Engineer: The target is a PepSY-like domain-containing protein from Alistipes.

Target sequence: MKKLLFWLLALVSAAAMQACDDHDDDRHLLPHQLPQAVTEFIAQQYPGSRIIGGERERNPLYVLEVDIVDGTALREVRFDAADRWVQTKTEILLSEVPPVVLDALRASQYGTWRIDEVDHYASPAREWYRFELDDPVSGREAEVDMLPDGTLI

Starting minibinder: EDGVDYQPARRAIFEALVAIGSDEALASYIRIRKYYRRLARELTRRQGDLAALRALRRLLAETQRRQ

Predicted structure:
């Protein structure tokens, strides 16, 4: 039900967004409004990527999130108040997750849970995968972080 | 698998928008994705709640009117 509602909303919203002016968001930043250090980092780290825009965030870890298109990858590149890179979230397919990670998830307490979304995260210190899971029995949701070797964090 | 796997469909929609090449359409898609994720979290938090069911029905009705 949640997935079907999502796709119905996406289809209708895409059509509606062509009729709506959406540039008045106070948190939204156009690409030319981003700090130079931020755009330089993105150009160096993700050569050939397109900066779509950014958003101010209230978050203990980061205050700026920049949306980029890097080939067919949609990335959220996050920066702290000093314009230093904190982490990058990339939307991925389940087929793009290392098998050792999926196997470990299925062997865990979440083994029967439905995988609603998976994202790849990179930071200066490490990378990991974040799963958004639904328990079909209880209806509860969980976010589970896993290292590339299959360790649950 | 009886449920529809939405991950490939989401990727296909995103790839189509990339091919169109409109940064405005991509920005709109990204905002919709972020809004839907916030909404989905709210509906899940209120699961089993009569208010959550009413919110879902209102959202479906609004979605159809926008077509």
């Amino acid at each position: 039900m949640k997935k079907l509602l999502f796709w119905l909303l996406a289809l209708v919203s895409a059509a509606a967004m062509q009729a709506c002016d959406d540039h008045d968001d106070d948190r939204h930043l156009l690409p030319h409004q981003l700090p130079q250090a931020v755009t330089e980092f993105i150009a160096q780290q993700y050569p050939g990527s397109r900066i779509i825009g950014g958003e101010r965030e209230r978050n203990p870890l980061y205050v700026l999130e920049v949306d980029i298109v890097d080939g067919t990858a949609l990335r959220e590149v996050r920066f702290d108040a000093a314009d230093r890179w904190v982490q990058t979230k990339t939307e991925i397919l389940l087929s793009e997750v290392p098998p050792v990670v999926l196997d470990a998830l299925r062997a865990s307490q979440y083994g029967t849970w439905r995988i609603d979304e998976v994202d790849h995260y990179a930071s200066p210190a490490r990378e990991w995968y974040r799963f958004e899971l639904d328990d079909p029995v209880s209806g509860r949701e969980a976010e589970v972080d896993m290292l590339p070797d299959g360790t649950l964090i | 698998e009886d449920g529809v796997d939405y991950q490939p469909a989401r990727r296909a929609i995103f790839e189509a928008l990339v091919a169109i090449g409109s940064d405005e359409a991509l920005a709109s898609y990204i905002r919709i994705r972020k809004y839907y994720r916030r909404l989905a979290r709210e509906l899940t938090r209120r699961q089993g709640d009569l208010a959550a069911l009413r919110a879902l029905r209102r959202l479906l009705a609004e979605t159809q009117r926008r077509q």

Analyst: All structures and effects here are computed rather than measured, with each outcome drawn from comparing predicted interfaces.

Engineer: The first step changes binder arginine 31 to tyrosine. What happens?

Analyst: Arg31, on helix 2, forms a salt bridge with target Asp22. Predicted binding is about the same after the mutation. The tyrosine finds no steady partner, but the binder shifts and its Arg10 pairs with target Glu91, which may compensate. The start remains the working design.

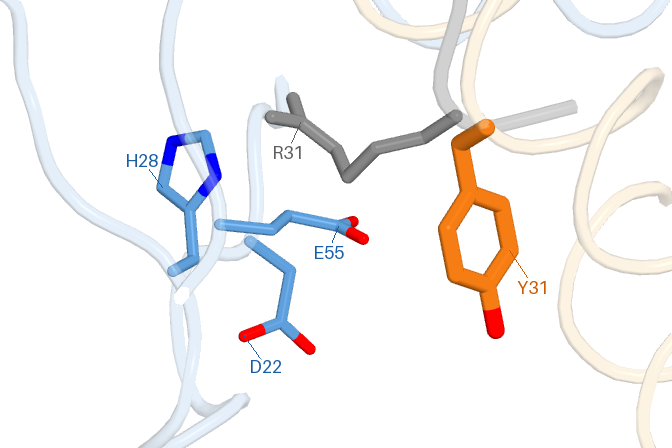
Arginine 31 to tyrosine near target Asp22, His28 and Glu55, with the old side chain gray, the new one orange and target residues blue. Throughout, dashed lines are the polar contacts of just the one model drawn; a bond that most other predictions lack is treated as absent in the text.

Engineer: What about tyrosine 6 to leucine with threonine 44 to serine?

Analyst: Tyr6, on helix 1, rests against target Lys3, while loop residue Thr44 hydrogen-bonds to target Glu141. The pair leaves predicted binding essentially unchanged and is dropped. Both replacements only graze the target, suggesting that the original contacts contribute little.

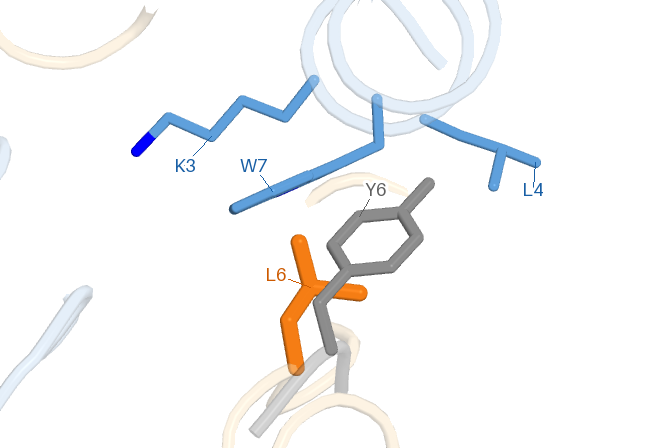
Tyrosine 6 to leucine, with target Lys3, Leu4 and Trp7.

Engineer: And alanine 9 to threonine?

Analyst: Ala9, on helix 1, has no stable contact. The variant is predicted to bind about as tightly, so alanine stays. Threonine reaches target Leu4 and Trp7, to no apparent benefit.

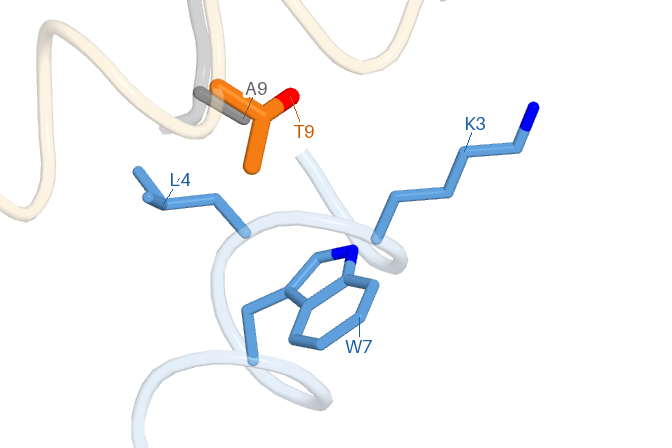
Alanine 9 to threonine, with target Lys3, Leu4 and Trp7.

Engineer: How about phenylalanine 14 to methionine plus leucine 59 to lysine?

Analyst: Phe14, on helix 1, lies against target Val69, Thr72, Ala73 and Leu74; Leu59, on helix 3, has no target partner. Predicted affinity holds level, and neither mutation is kept. Methionine retains only Val69, but a new salt bridge from binder Arg38 to target Glu55 may offset the lost packing.

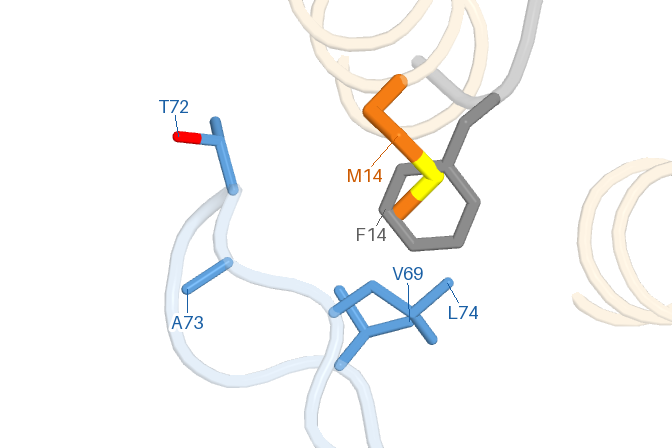
Phenylalanine 14 to methionine, with target Val69, Thr72, Ala73 and Leu74.

Engineer: What does leucine 59 to phenylalanine do?

Analyst: Leu59 is off the interface, and modelled binding hardly moves. The ring makes no lasting contact either, which probably explains it. Leucine stays.

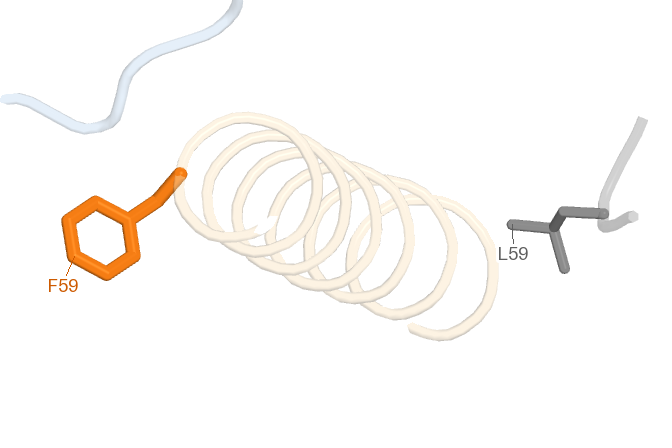
Leucine 59 to phenylalanine, with the old binder overlaid on the new pose.

Engineer: And arginine 66 to lysine?

Analyst: Arg66, near the end of helix 3, does not engage the target. Expected affinity is similar, so arginine remains. Lysine preserves the charge and likewise goes unpartnered.

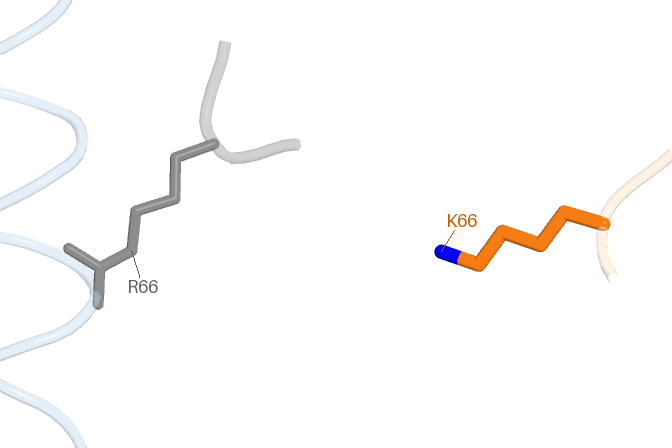
Arginine 66 to lysine, with the old binder superimposed on the new pose.

Engineer: What about leucine 26 to histidine?

Analyst: Leu26, on helix 2, nestles against target Ile52 and Val69. This variant is predicted to bind far more weakly and is discarded. It cannot be placed reliably on the target, so its contacts are unknown. A polar ring probably suits that hydrophobic patch poorly.

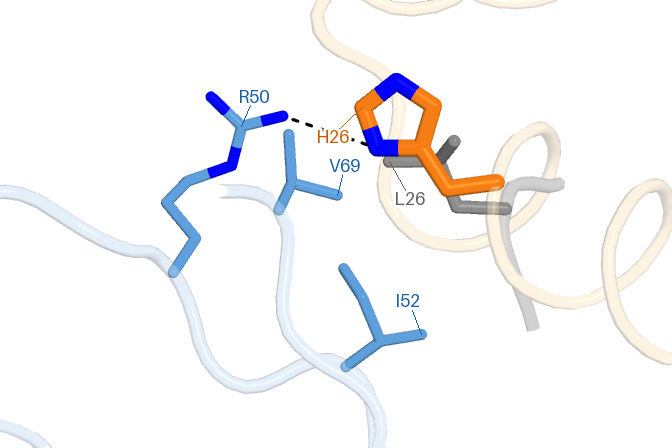
Leucine 26 to histidine, with target Arg50, Ile52 and Val69.

Engineer: How does leucine 56 to tyrosine fare?

Analyst: Leu56, on helix 3, lacks a regular target contact. No real change in binding is predicted, and leucine is retained. Although the pose shifts, tyrosine also stays out of the interface.

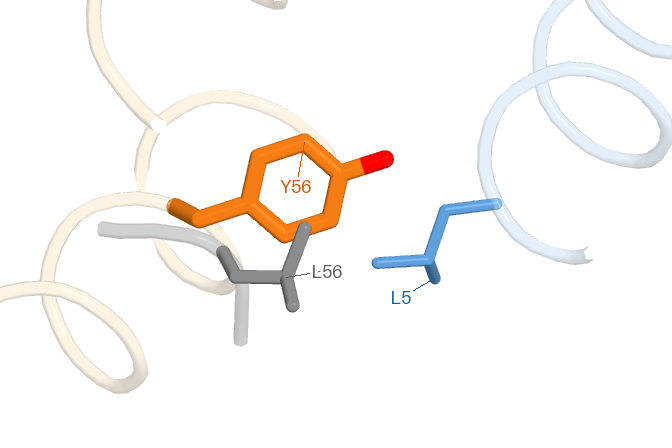
Leucine 56 to tyrosine near target Leu5, with the old binder overlaid on the new pose.

Engineer: And glutamine 47 to asparagine?

Analyst: Gln47, also on helix 3, has no consistent target partner. Predicted binding is comparable, so the working design stands. The shorter amide finds no partner either.

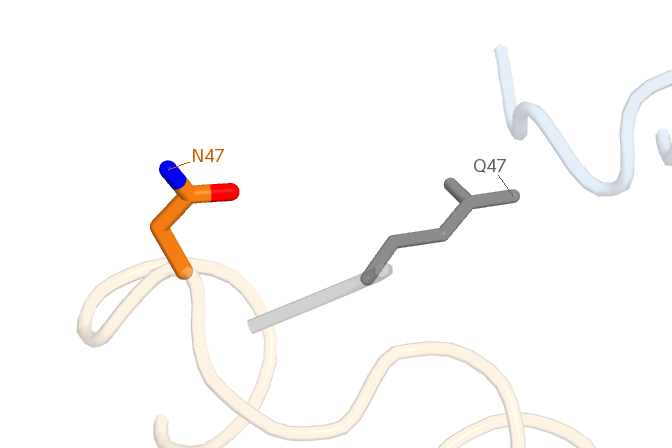
Glutamine 47 to asparagine, with the old binder superimposed on the new pose.

Engineer: What happens with glutamine 7 to isoleucine?

Analyst: Gln7, on helix 1, skims target Ile92 through Leu94 and Ile115 through Val118. The variant is predicted to bind more tightly and becomes the working design. Isoleucine settles against target Leu93, Leu94, Ile115, Asp116 and Glu117. A branched hydrocarbon likely fits this partly hydrophobic surface better than a polar amide.

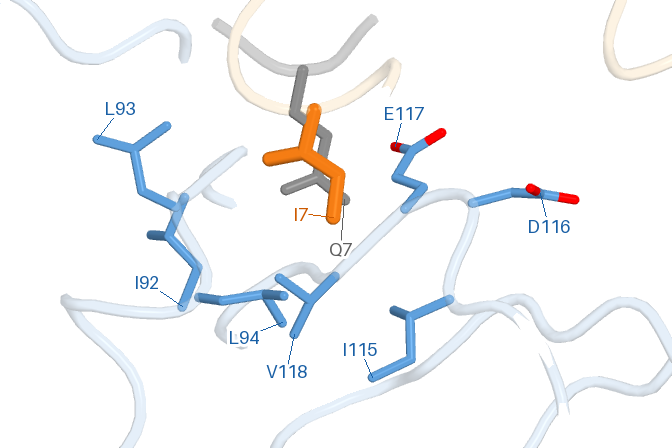
Glutamine 7 to isoleucine, with target Leu93, Leu94, Ile115, Asp116 and Glu117.

Engineer: And lysine 34 to asparagine?

Analyst: Lys34, on helix 2, forms salt bridges with target Glu55, Glu65 and Asp67. With asparagine, the design is predicted to bind much more weakly, so lysine stays. The new side chain only brushes Glu55 and Asp67, presumably lacking the reach and charge this acidic cluster needs. Binder Arg33 gains a bridge to target Glu76, evidently not enough to compensate.

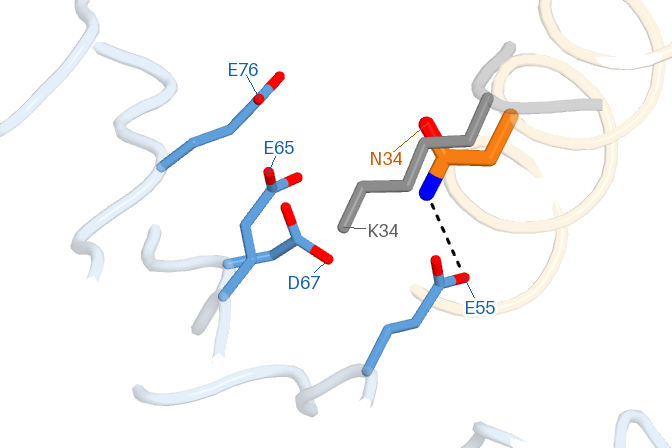
Lysine 34 to asparagine, with target Glu55, Glu65, Asp67 and Glu76.

Engineer: What about isoleucine 32 to threonine?

Analyst: Ile32, on helix 2, makes no persistent contact. Computed binding is much the same, and the mutation is set aside. Threonine meets target Ala16, and binder Arg37 pairs with target Glu132 in a shifted pose. The contacts do not explain why no gain follows.

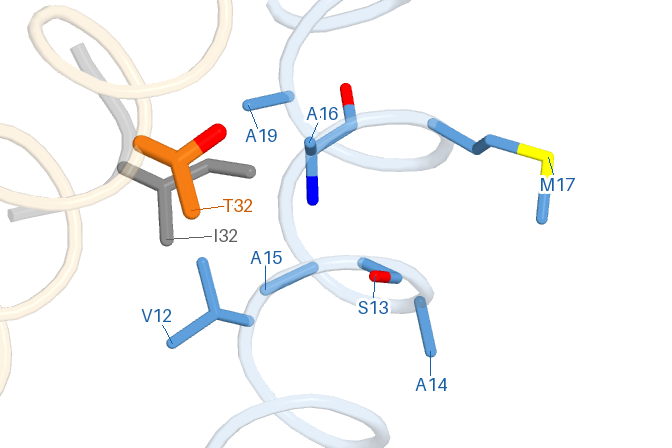
Isoleucine 32 to threonine, with target Ser13, Ala16 and Met17.

Engineer: How about arginine 10 to lysine with tyrosine 36 to glycine?

Analyst: Arg10, on helix 1, now hydrogen-bonds to the backbone of target Asp116; Tyr36, on helix 2, has no firm contact. The double mutant is predicted to bind more weakly and is dropped. Lysine keeps the hydrogen bond and adds a salt bridge to target Glu117, so contacts do not account for the loss. Glycine might destabilize the helix, but neither mutation is tested alone.

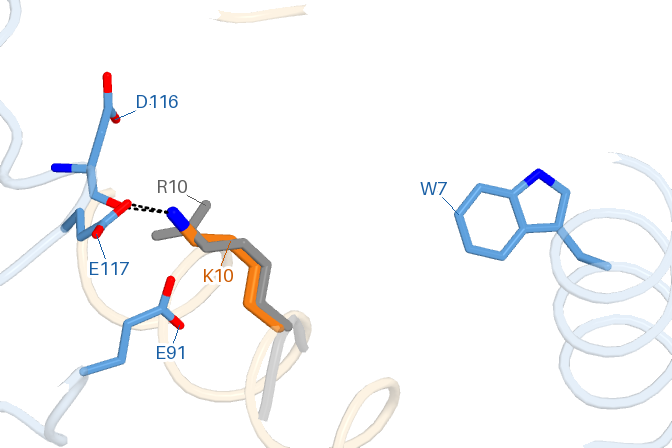
Arginine 10 to lysine, with target Trp7, Glu91, Asp116 and Glu117.

Engineer: And tyrosine 6 to leucine with glycine 48 to lysine?

Analyst: Tyr6 now just grazes target Lys2, and Gly48, on helix 3, has no target partner. Together the mutations give a design predicted to bind more tightly, and both carry forward. Leu6 rests on target Asp116, while Lys48 stays unengaged. As the pose shifts, binder Tyr29 meets target Leu74, and binder Arg11 and Tyr36 hydrogen-bond to the target backbone at Glu91 and Ser13, respectively.

Replacing glycine may steady helix 3. Leu6 brought no gain in its earlier pairing, so any benefit from it would depend on context, and neither mutation can take sole credit.

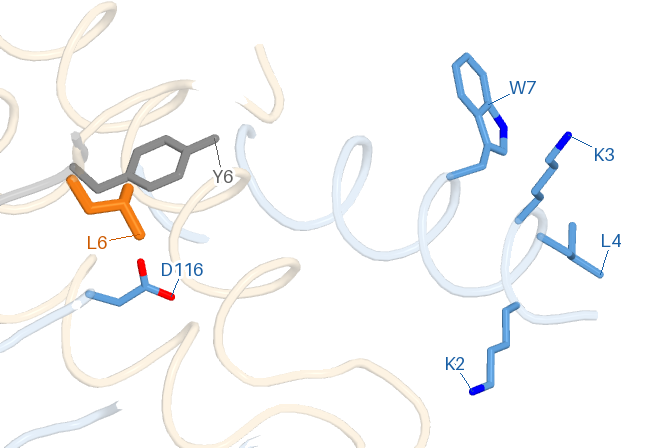
Tyrosine 6 to leucine, with target Lys2, Trp7 and Asp116.

Engineer: What does arginine 41 to glycine do?

Analyst: Arg41, in the loop between helices 2 and 3, has no steady hold on the target. The variant is predicted to bind far more tightly and takes over as the working design. Glycine makes no contact itself. Elsewhere, binder Arg46 gains a salt bridge to target Asp134, and binder Asp2 and Gly21 form backbone hydrogen bonds with target Arg114 and Arg50, while binder Tyr36 releases target Ser13. The effect is probably indirect: glycine may allow a turn that seats the helices better.

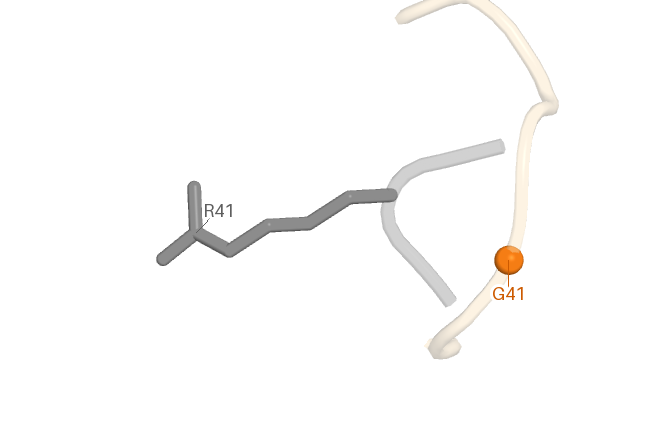
Arginine 41 to glycine, with no target residue near enough to show.

Engineer: And glutamate 15 to aspartate?

Analyst: Glu15, on helix 1, leans on target Thr72. This step makes little difference to predicted binding and is not kept. The shorter aspartate hardly reaches Thr72, while binder Arg11 moves its hydrogen bond there from the backbone of target Glu91, plausibly an even trade.

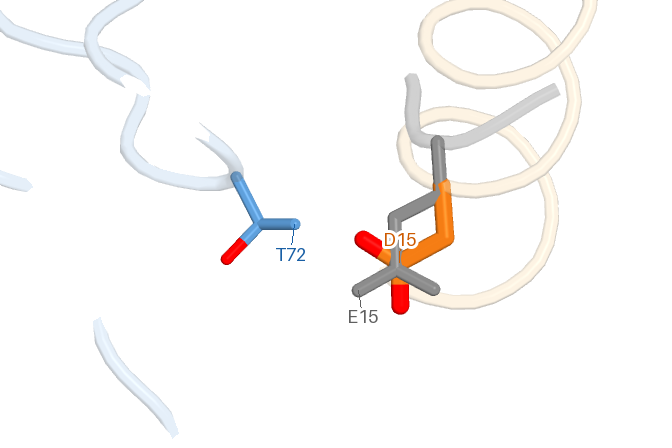
Glutamate 15 to aspartate, with target Thr72.

Engineer: Which design ranks highest overall?

Analyst: The one combining tyrosine 6 to leucine, glutamine 7 to isoleucine, arginine 41 to glycine and glycine 48 to lysine. It is predicted to bind far more tightly than the start, with a confidently modelled interface.

Its sequence: EDGVDLIPARRAIFEALVAIGSDEALASYIRIRKYYRRLAGELTRRQKDLAALRALRRLLAETQRRQ

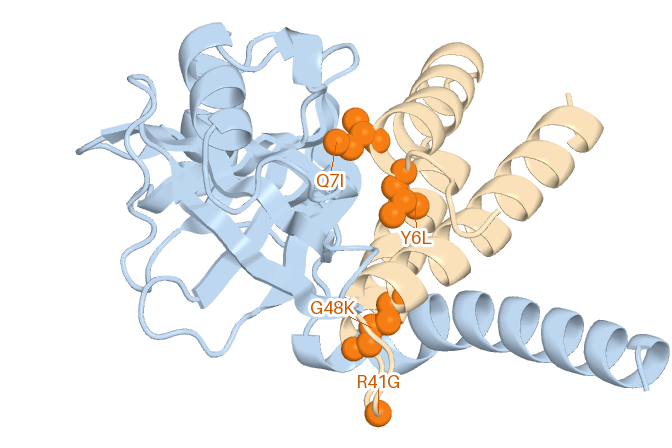
The final complex, with the target pale blue, the binder pale orange and side chains that differ from the start as orange spheres.

Engineer: So what does this target want from a binder?

Analyst: The predictions favor hydrophobic side chains at binder position 7, against target Leu93, Leu94 and Ile115, and at position 26, against target Ile52 and Val69. Binder Phe14 and Ile30 extend that packing, though methionine at 14 appears tolerated.

They also favor long, positive side chains facing the target's acids, most clearly binder Lys34 at Glu55, Glu65 and Asp67. Binder Arg10 and Arg33 pair with target Glu91 and Glu117, and binder Arg37, Arg38, Arg45 and Arg46 add further salt bridges, though none of these arginines is tested alone. Glycine is preferred at loop position 41, as is Leu6 together with Lys48.

Avoid a polar ring at 26, a short neutral residue at 34, and lysine at 10 combined with glycine at 36. Expect little from positions 47, 56, 59 and 66, where the mutations tried leave predicted binding about the same.